Q: The target is a phage protein from Bacillales, possibly a single domain of it: MRNKKLMEKVNDLGTQNLSTREHSTRVMIQIAIIMKAFGVKRDEINKPARDYEREITLSDDEIRKEFYSELKFLNRAKEKNDIDKIKEFKNGVHYFIDAVRFFNASLADEFETYVN

The starting binder is a nanobody, numbered sequentially along its chain: QVQLVESVGGLVQPGDSLRLSCAASGPHFERLSMAWFRQVPGKEREFVSHIDIFLDIKYADSVEGRFTISRDSAKRTVYLQMNTLAPEDTAAYYCAAYRDLGVDYYKAGKYDSWGQGTLVTVSS

Co-folded model of the target and the binder:
């Protein structure tokens, strides 16, 4: 992926309104998986982006492990019939999928099949 | 990432009570399972108690009925109420956390975040 496109996405997410817990949670989930997948360092944030081809540093299986961890919280909330946590963790799973779709639409489509 | 800070411990008499707290700072408190371990010099860390985000609680047999773990999400804090303290409860107490719904809650190697430890001494 072109580093300029990637850093534009990361910086745009980081400048969103964090006035609610839900917005903060969305930003934290989405920034975290994108930065992890491409090895983006904290000191690169909100700085001029270099123009080069940036390689993905996580395999599909490493990204799947992160997704399954998020899904595990949702499934446990369902087991407990905790309606508030079901809503919260379902939103978190969708935020994760939307972030993955930015750089791997095929893997995001795979993840959608788990959410029903 | 997650930083854990225990309250100051203390020197108490047998039969006394003491309450420890562990404040968590950093992201994702609502996804943290948290535990207390204790360590006597020259021995391995021993599991004491565990609480997850769904308030599922586990105790080591040696403290069950005397110790109570609790969680306050608004204060981002976990507590250990220690009642009927005895000299064998003398140890350094550690707060620990991990981001998962783990099965191996009693294994210290499961935990990726640790507090500094706090000394509890029960004199004779």

How does it sit?

A: It lies against a mostly helical surface. In CDR1, E30 forms a salt bridge with target R21, while R31 pairs with target E70 and packs on target F73 and F89. In CDR2, I53 shares those aromatic rings, F54 rests against target R76, A77, K80 and K85, and D56 pairs with target R76 and K80. In CDR3, R99 and D100 pair with target E70 and K72 respectively, and L101 covers target K72, F73 and R76.

Structures and outcomes alike are computed rather than measured, with each mutation's effect inferred from the modelled complex. Each variant is compared with the parent, the best design so far.

Q: What does P27G+E30D do in CDR1?

A: Predicted binding is improved, and this variant becomes the parent. The shorter D30 keeps the salt bridge to target R21, though it loses the packing there and lies near the like-charged target E88. Position 27 only grazes target M28 either way. However, binder H28 now packs on target T25 and I29, and binder R31 gains a salt bridge to target E88. Replacing rigid proline with flexible glycine may let the loop settle, but the two mutations cannot be separated.

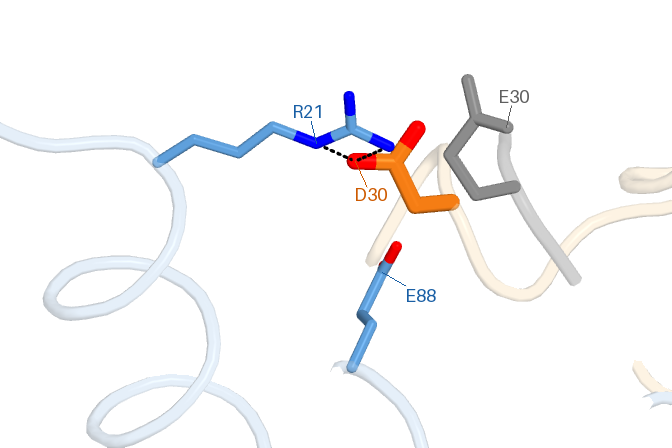
E30D beside target R21 and E88, with the old side chain gray, the new one orange and target residues blue. Throughout, dashed lines are the polar contacts of just the one model drawn; only those that persist from model to model count as bonds in the text.

Q: And G27A+R99H?

A: This pair reduces predicted binding. In the parent, CDR3's R99 hydrogen-bonds to target S69, pairs with E70 and packs on F73. Histidine, shorter and mostly neutral, only brushes target S69 and F73. The lost salt bridge is a plausible cause, though A27 may contribute, since neighbouring H28 also loses its packing on target T25.

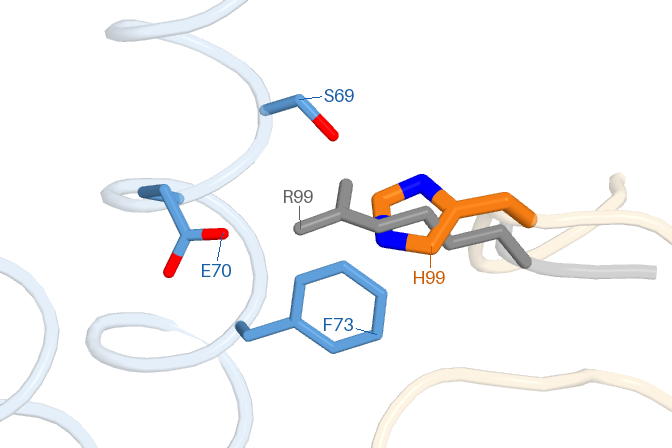
R99H with target S69, E70 and F73.

Q: How does G26Q+I53V+L101P fare?

A: Predicted binding is greatly improved, making this the new parent. V53 keeps isoleucine's packing on target F73 and F89 and adds a backbone hydrogen bond to target K85. P101 covers target K72, F73 and R76 as leucine did, while Q26 makes marginal contact with target R42. Valine may let CDR2 sit closer and proline may stiffen CDR3, but no single mutation can be credited. The gain comes despite binder K110 approaching the like-charged target K72.

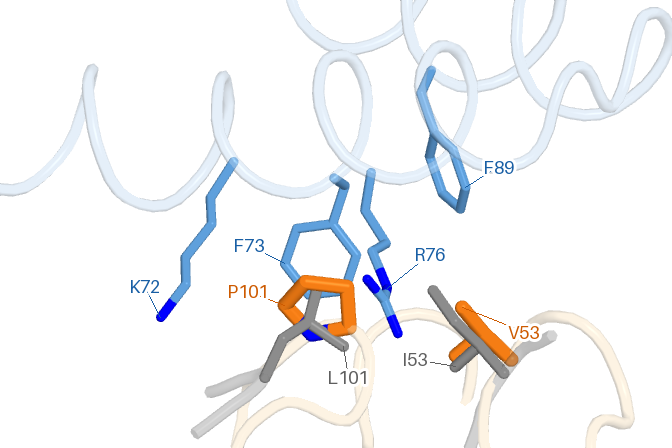
L101P and I53V with target K72, F73, R76 and F89.

Q: What about H28F+D30A?

A: Predicted binding is essentially unchanged, so the parent stays. Phenylalanine packs on target T25, M28 and I29 just as histidine does, suggesting that either ring suits this patch. Alanine gives up the salt bridge to target R21 and only skims E88 and F89. That bridge seems dispensable, unless the phenylalanine offsets its loss.

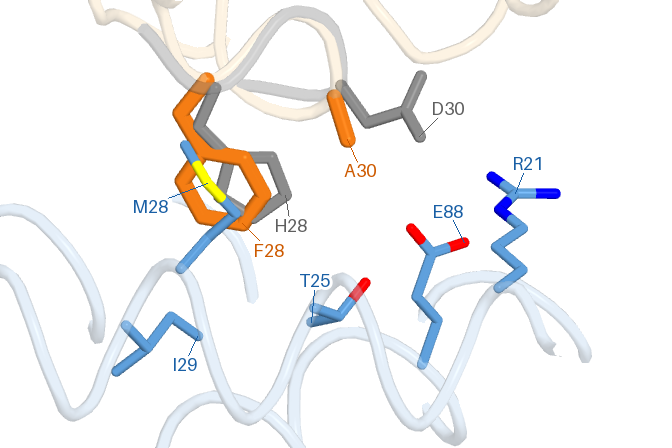
H28F and D30A with target R21, T25, M28, I29 and E88.

Q: What happens with G27S+D30Y+R99G?

A: Predicted binding is sharply reduced. The variant has no reliable placement, so only the parent's contacts offer clues. Glycine cannot replace R99's salt bridge to target E70 or its packing on F73. Tyrosine puts a bulky ring where D30 pairs with target R21, and serine restricts the backbone at 27. Any of these could contribute.

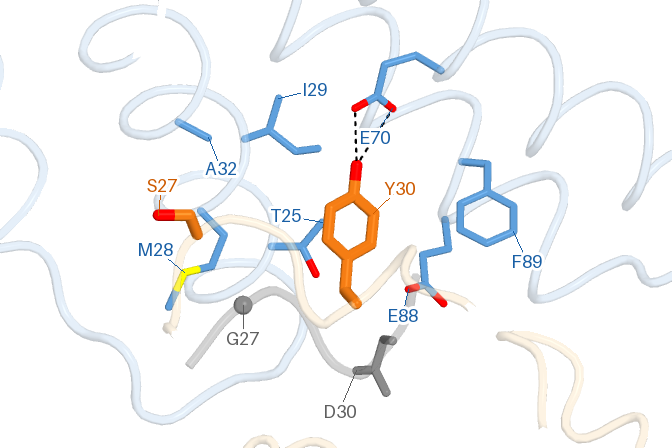
D30Y and G27S with target T25, M28, I29, A32, E70, E88 and F89.

Q: And G27P+H28N+R31F, all in CDR1?

A: Here predicted binding is greatly reduced, and the pose is uncertain. The parent's R31 both pairs with target E70 and packs on F73 and F89; phenylalanine might pack but offers no charge. Asparagine removes the ring lying on target T25, M28 and I29, and proline restores the starting design's rigidity at 27.

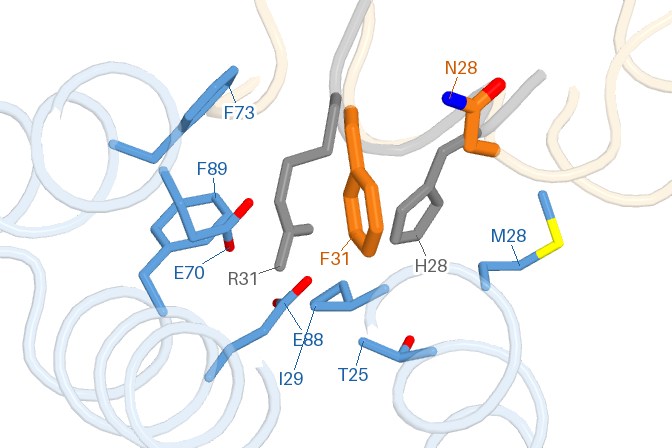
R31F and H28N laid onto the parent's pose, with target T25, M28, I29, E70, F73, E88 and F89.

Q: What comes of H28V+D52E+R99E?

A: Predicted binding is much reduced, with no dependable model of the complex. R99E places a negative charge where arginine pairs with target E70, making repulsion a likely factor. Valine also offers less surface to target T25, M28 and I29. CDR2's D52 only grazes target K80, so the effect of lengthening it is unclear.

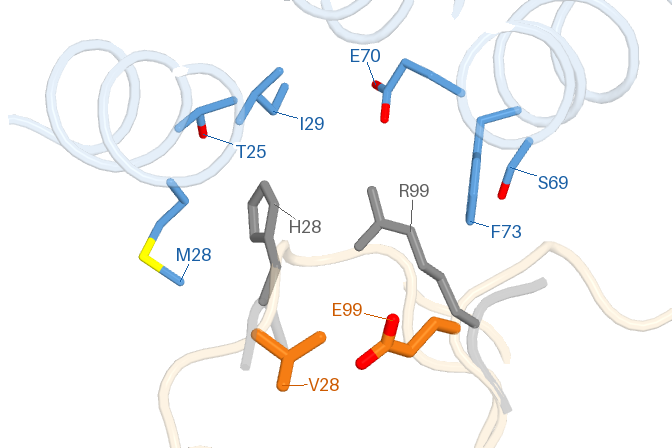
H28V and R99E laid onto the parent's pose, with target T25, M28, I29, S69, E70 and F73.

Q: How about R31F+V53R+D100T?

A: The combination strongly reduces predicted binding and leaves the binder's position unresolved. It removes the charges through which R31 and D100 pair with target E70 and K72. It also puts a long, positive arginine where compact valine meets target F73 and F89, close to the positive target K85. Each is a plausible liability.

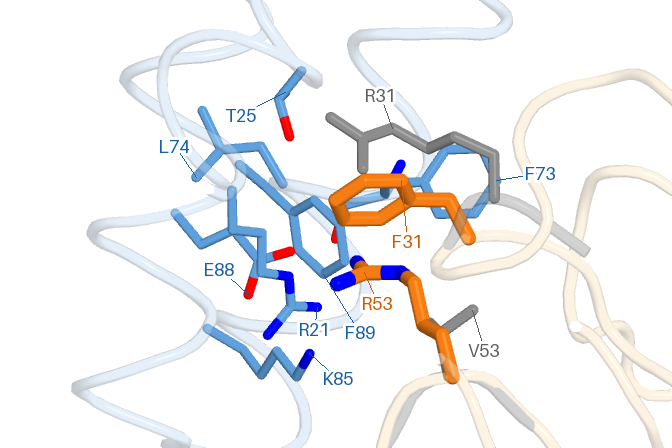
R31F and V53R laid onto the parent's pose, with target R21, T25, F73, L74, K85, E88 and F89.

Q: What does F54I+P101V give?

A: Predicted binding is reduced by a wide margin. Isoleucine at 54 still meets target R76, K80 and K85 but loses the ring's packing on A77 and F89. V101 touches the same target residues as proline. Binder D52 and D56 gain salt bridges to target R76, without making up the loss. A less completely filled site at 54 may be responsible, though giving up proline's rigidity could also matter.

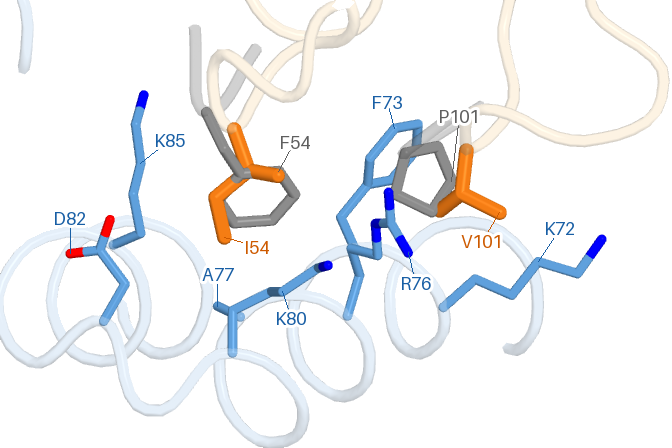
F54I and P101V with target K72, F73, R76, A77, K80, D82 and K85.

Q: And H28E+D52Q+F54D?

A: Predicted binding is heavily reduced, and no trustworthy pose emerges. Aspartate at 54 might seem suited to target R76, K80 and K85, but the parent's phenylalanine packs against them and against A77 and F89, which probably calls for nonpolar bulk. E28 likewise brings charge to the largely nonpolar patch at target M28 and I29, while Q52 removes a charge near target K80.

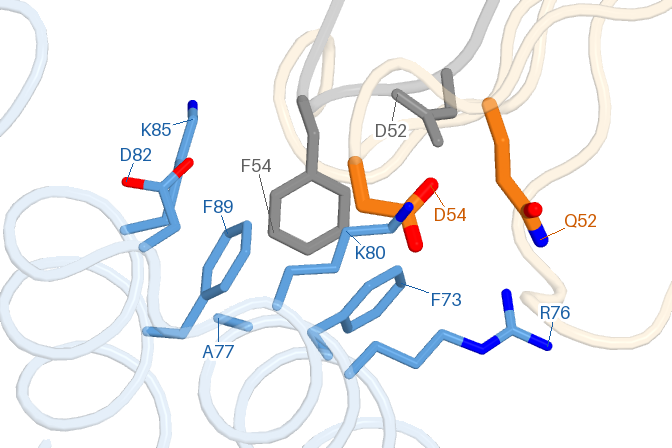
F54D and D52Q with target F73, R76, A77, K80, D82, K85 and F89.

Q: What about L55D+I57T in CDR2?

A: Predicted binding is improved, and both mutations are carried forward. Neither position holds a steady contact with the target, before or after. Elsewhere, binder F54 adds packing on target D82, binder V103 packs on target K72, and binder K110 is no longer close to that lysine. More polar residues may subtly reposition the loop or suit the positive surface nearby, but direct contacts do not explain the gain.

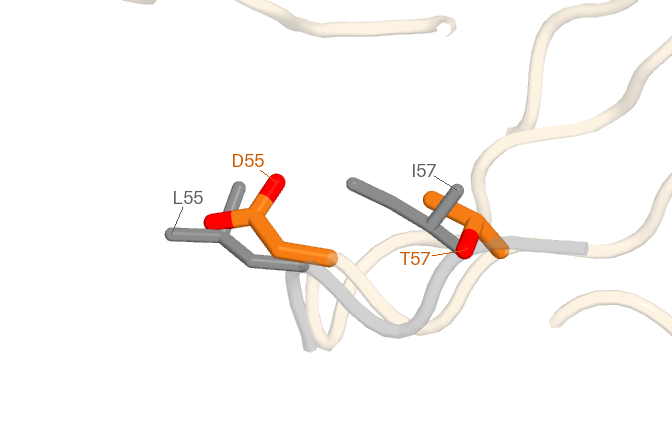
L55D and I57T, with no target residue close enough to be drawn.

Q: How does F54H+V103I compare?

A: Predicted binding is greatly reduced. Histidine keeps contact with target A77, K80, D82 and K85 and even hydrogen-bonds to D82, but it loses the packing on R76 and F89. Binder V53 loses its backbone hydrogen bond to target K85, and I103 leaves target K72, merely brushing R76. A smaller, polar ring seems a poor substitute at 54, although the change at 103 may share the blame.

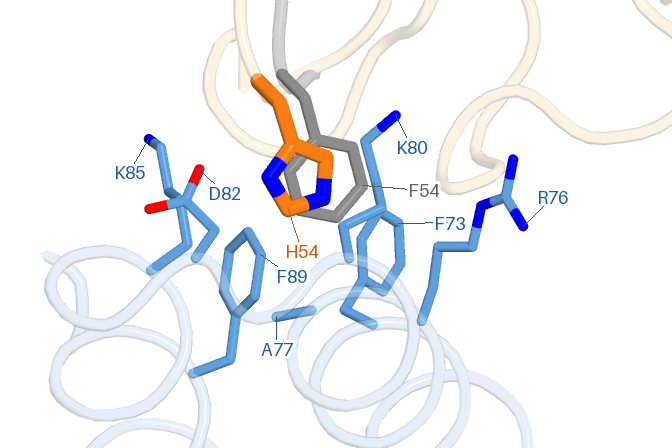
F54H with target F73, R76, A77, K80, D82, K85 and F89.

Q: What does H28N+R31F do on this parent?

A: It reduces predicted binding severely, leaving no credible placement. Here R31 pairs with both target E70 and E88, which phenylalanine cannot do, and asparagine again removes the ring on target T25, M28 and I29. This pair is damaging even without G27P, but the share of each mutation remains unknown.

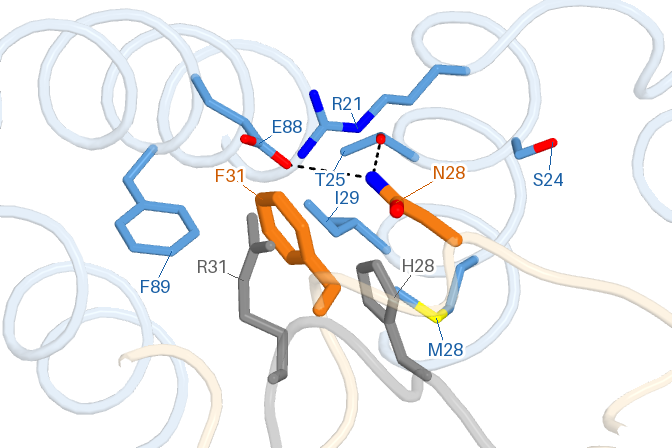
R31F and H28N with target R21, S24, T25, M28, I29, E88 and F89.

Q: And F29I+V53S+V103P?

A: Predicted binding is steeply reduced, and the pose cannot be trusted. Serine removes much of the nonpolar surface that V53 presents to target F73 and F89. Proline may bend CDR3 where V103 meets target K72. Binder F29 has no steady target contact, but it could support the shape of CDR1.

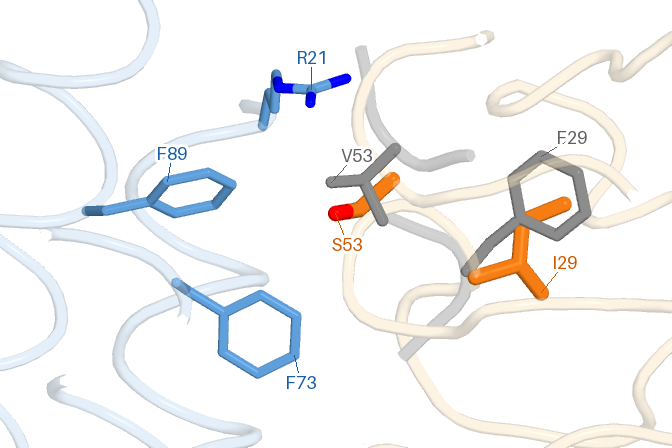
V53S and F29I with target R21, F73 and F89.

Q: What happens with R31W+D100W?

A: Predicted binding is much reduced, with no well-defined complex. Large neutral rings replace the side chains that pair with target E70 and E88 at position 31, and with target K72 at position 100. Lost charge pairing and crowding are both plausible causes.

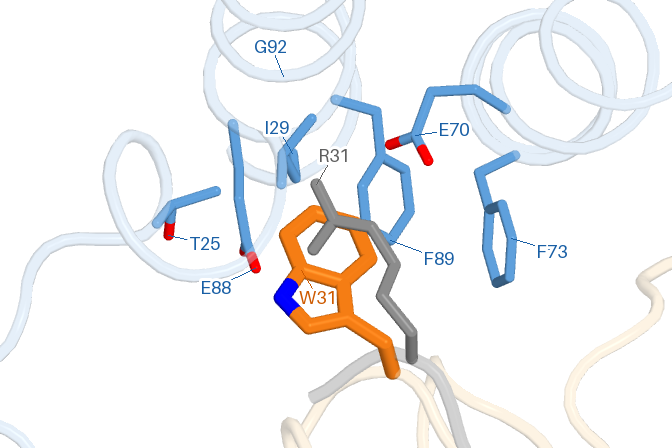
R31W laid onto the parent's pose, with target T25, I29, E70, F73, E88, F89 and G92.

Q: How about H28V+D52W+F54D?

A: Predicted binding is strongly reduced, and the placement is unreliable. Aspartate again removes the broad packing of F54, and valine takes the ring away from target T25, M28 and I29. Tryptophan adds considerable bulk where D52 only skims target K80, and may disturb CDR2.

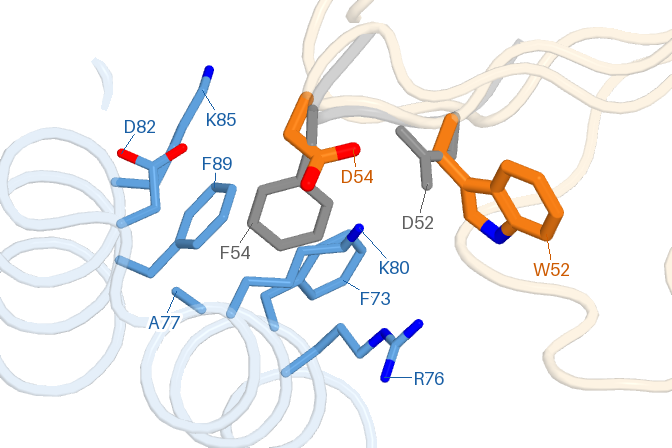
F54D and D52W laid onto the parent's pose, with target F73, R76, A77, K80, D82, K85 and F89.

Q: Which design is best overall?

A: The one carrying G26Q+P27G+E30D+I53V+L55D+I57T+L101P. Its interface is modelled with confidence, and its predicted binding is greatly improved over the start.

Its sequence is: QVQLVESVGGLVQPGDSLRLSCAASQGHFDRLSMAWFRQVPGKEREFVSHIDVFDDTKYADSVEGRFTISRDSAKRTVYLQMNTLAPEDTAAYYCAAYRDPGVDYYKAGKYDSWGQGTLVTVSS

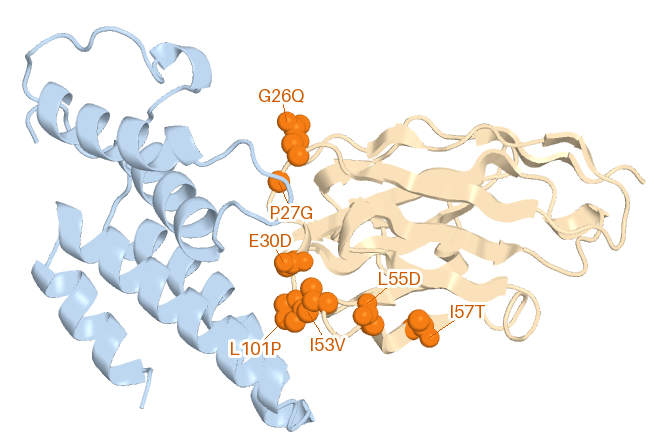
The whole final complex, with the target pale blue, the binder pale orange and side chains that differ from the start as orange spheres.

Q: What does this target want from a binder?

A: The predictions favor nonpolar packing around target F73 and F89, bordered by matched charges. On the binder, that means compact valine at 53, phenylalanine at 54 reaching across target R76, A77, K80, K85 and F89, and proline at 101 against target K72, F73 and R76. They favor arginine at 31 for target E70 and E88, arginine at 99 for target E70, and aspartates at 56 and 100 for target K80 and K72.

At the edges, a histidine or phenylalanine ring at 28 suits target T25, M28 and I29, and valine at 103 meets target K72. The best design also has glycine at 27 and polar residues at 55 and 57. Position 30 seems less demanding, since even that design lacks its salt bridge to target R21.

The predictions disfavor replacing F54 with smaller or polar residues, putting polar or charged side chains at 53, and removing the charges at 31, 99 or 100. Every variant combines mutations, so these preferences are inferred from recurring patterns rather than isolated effects.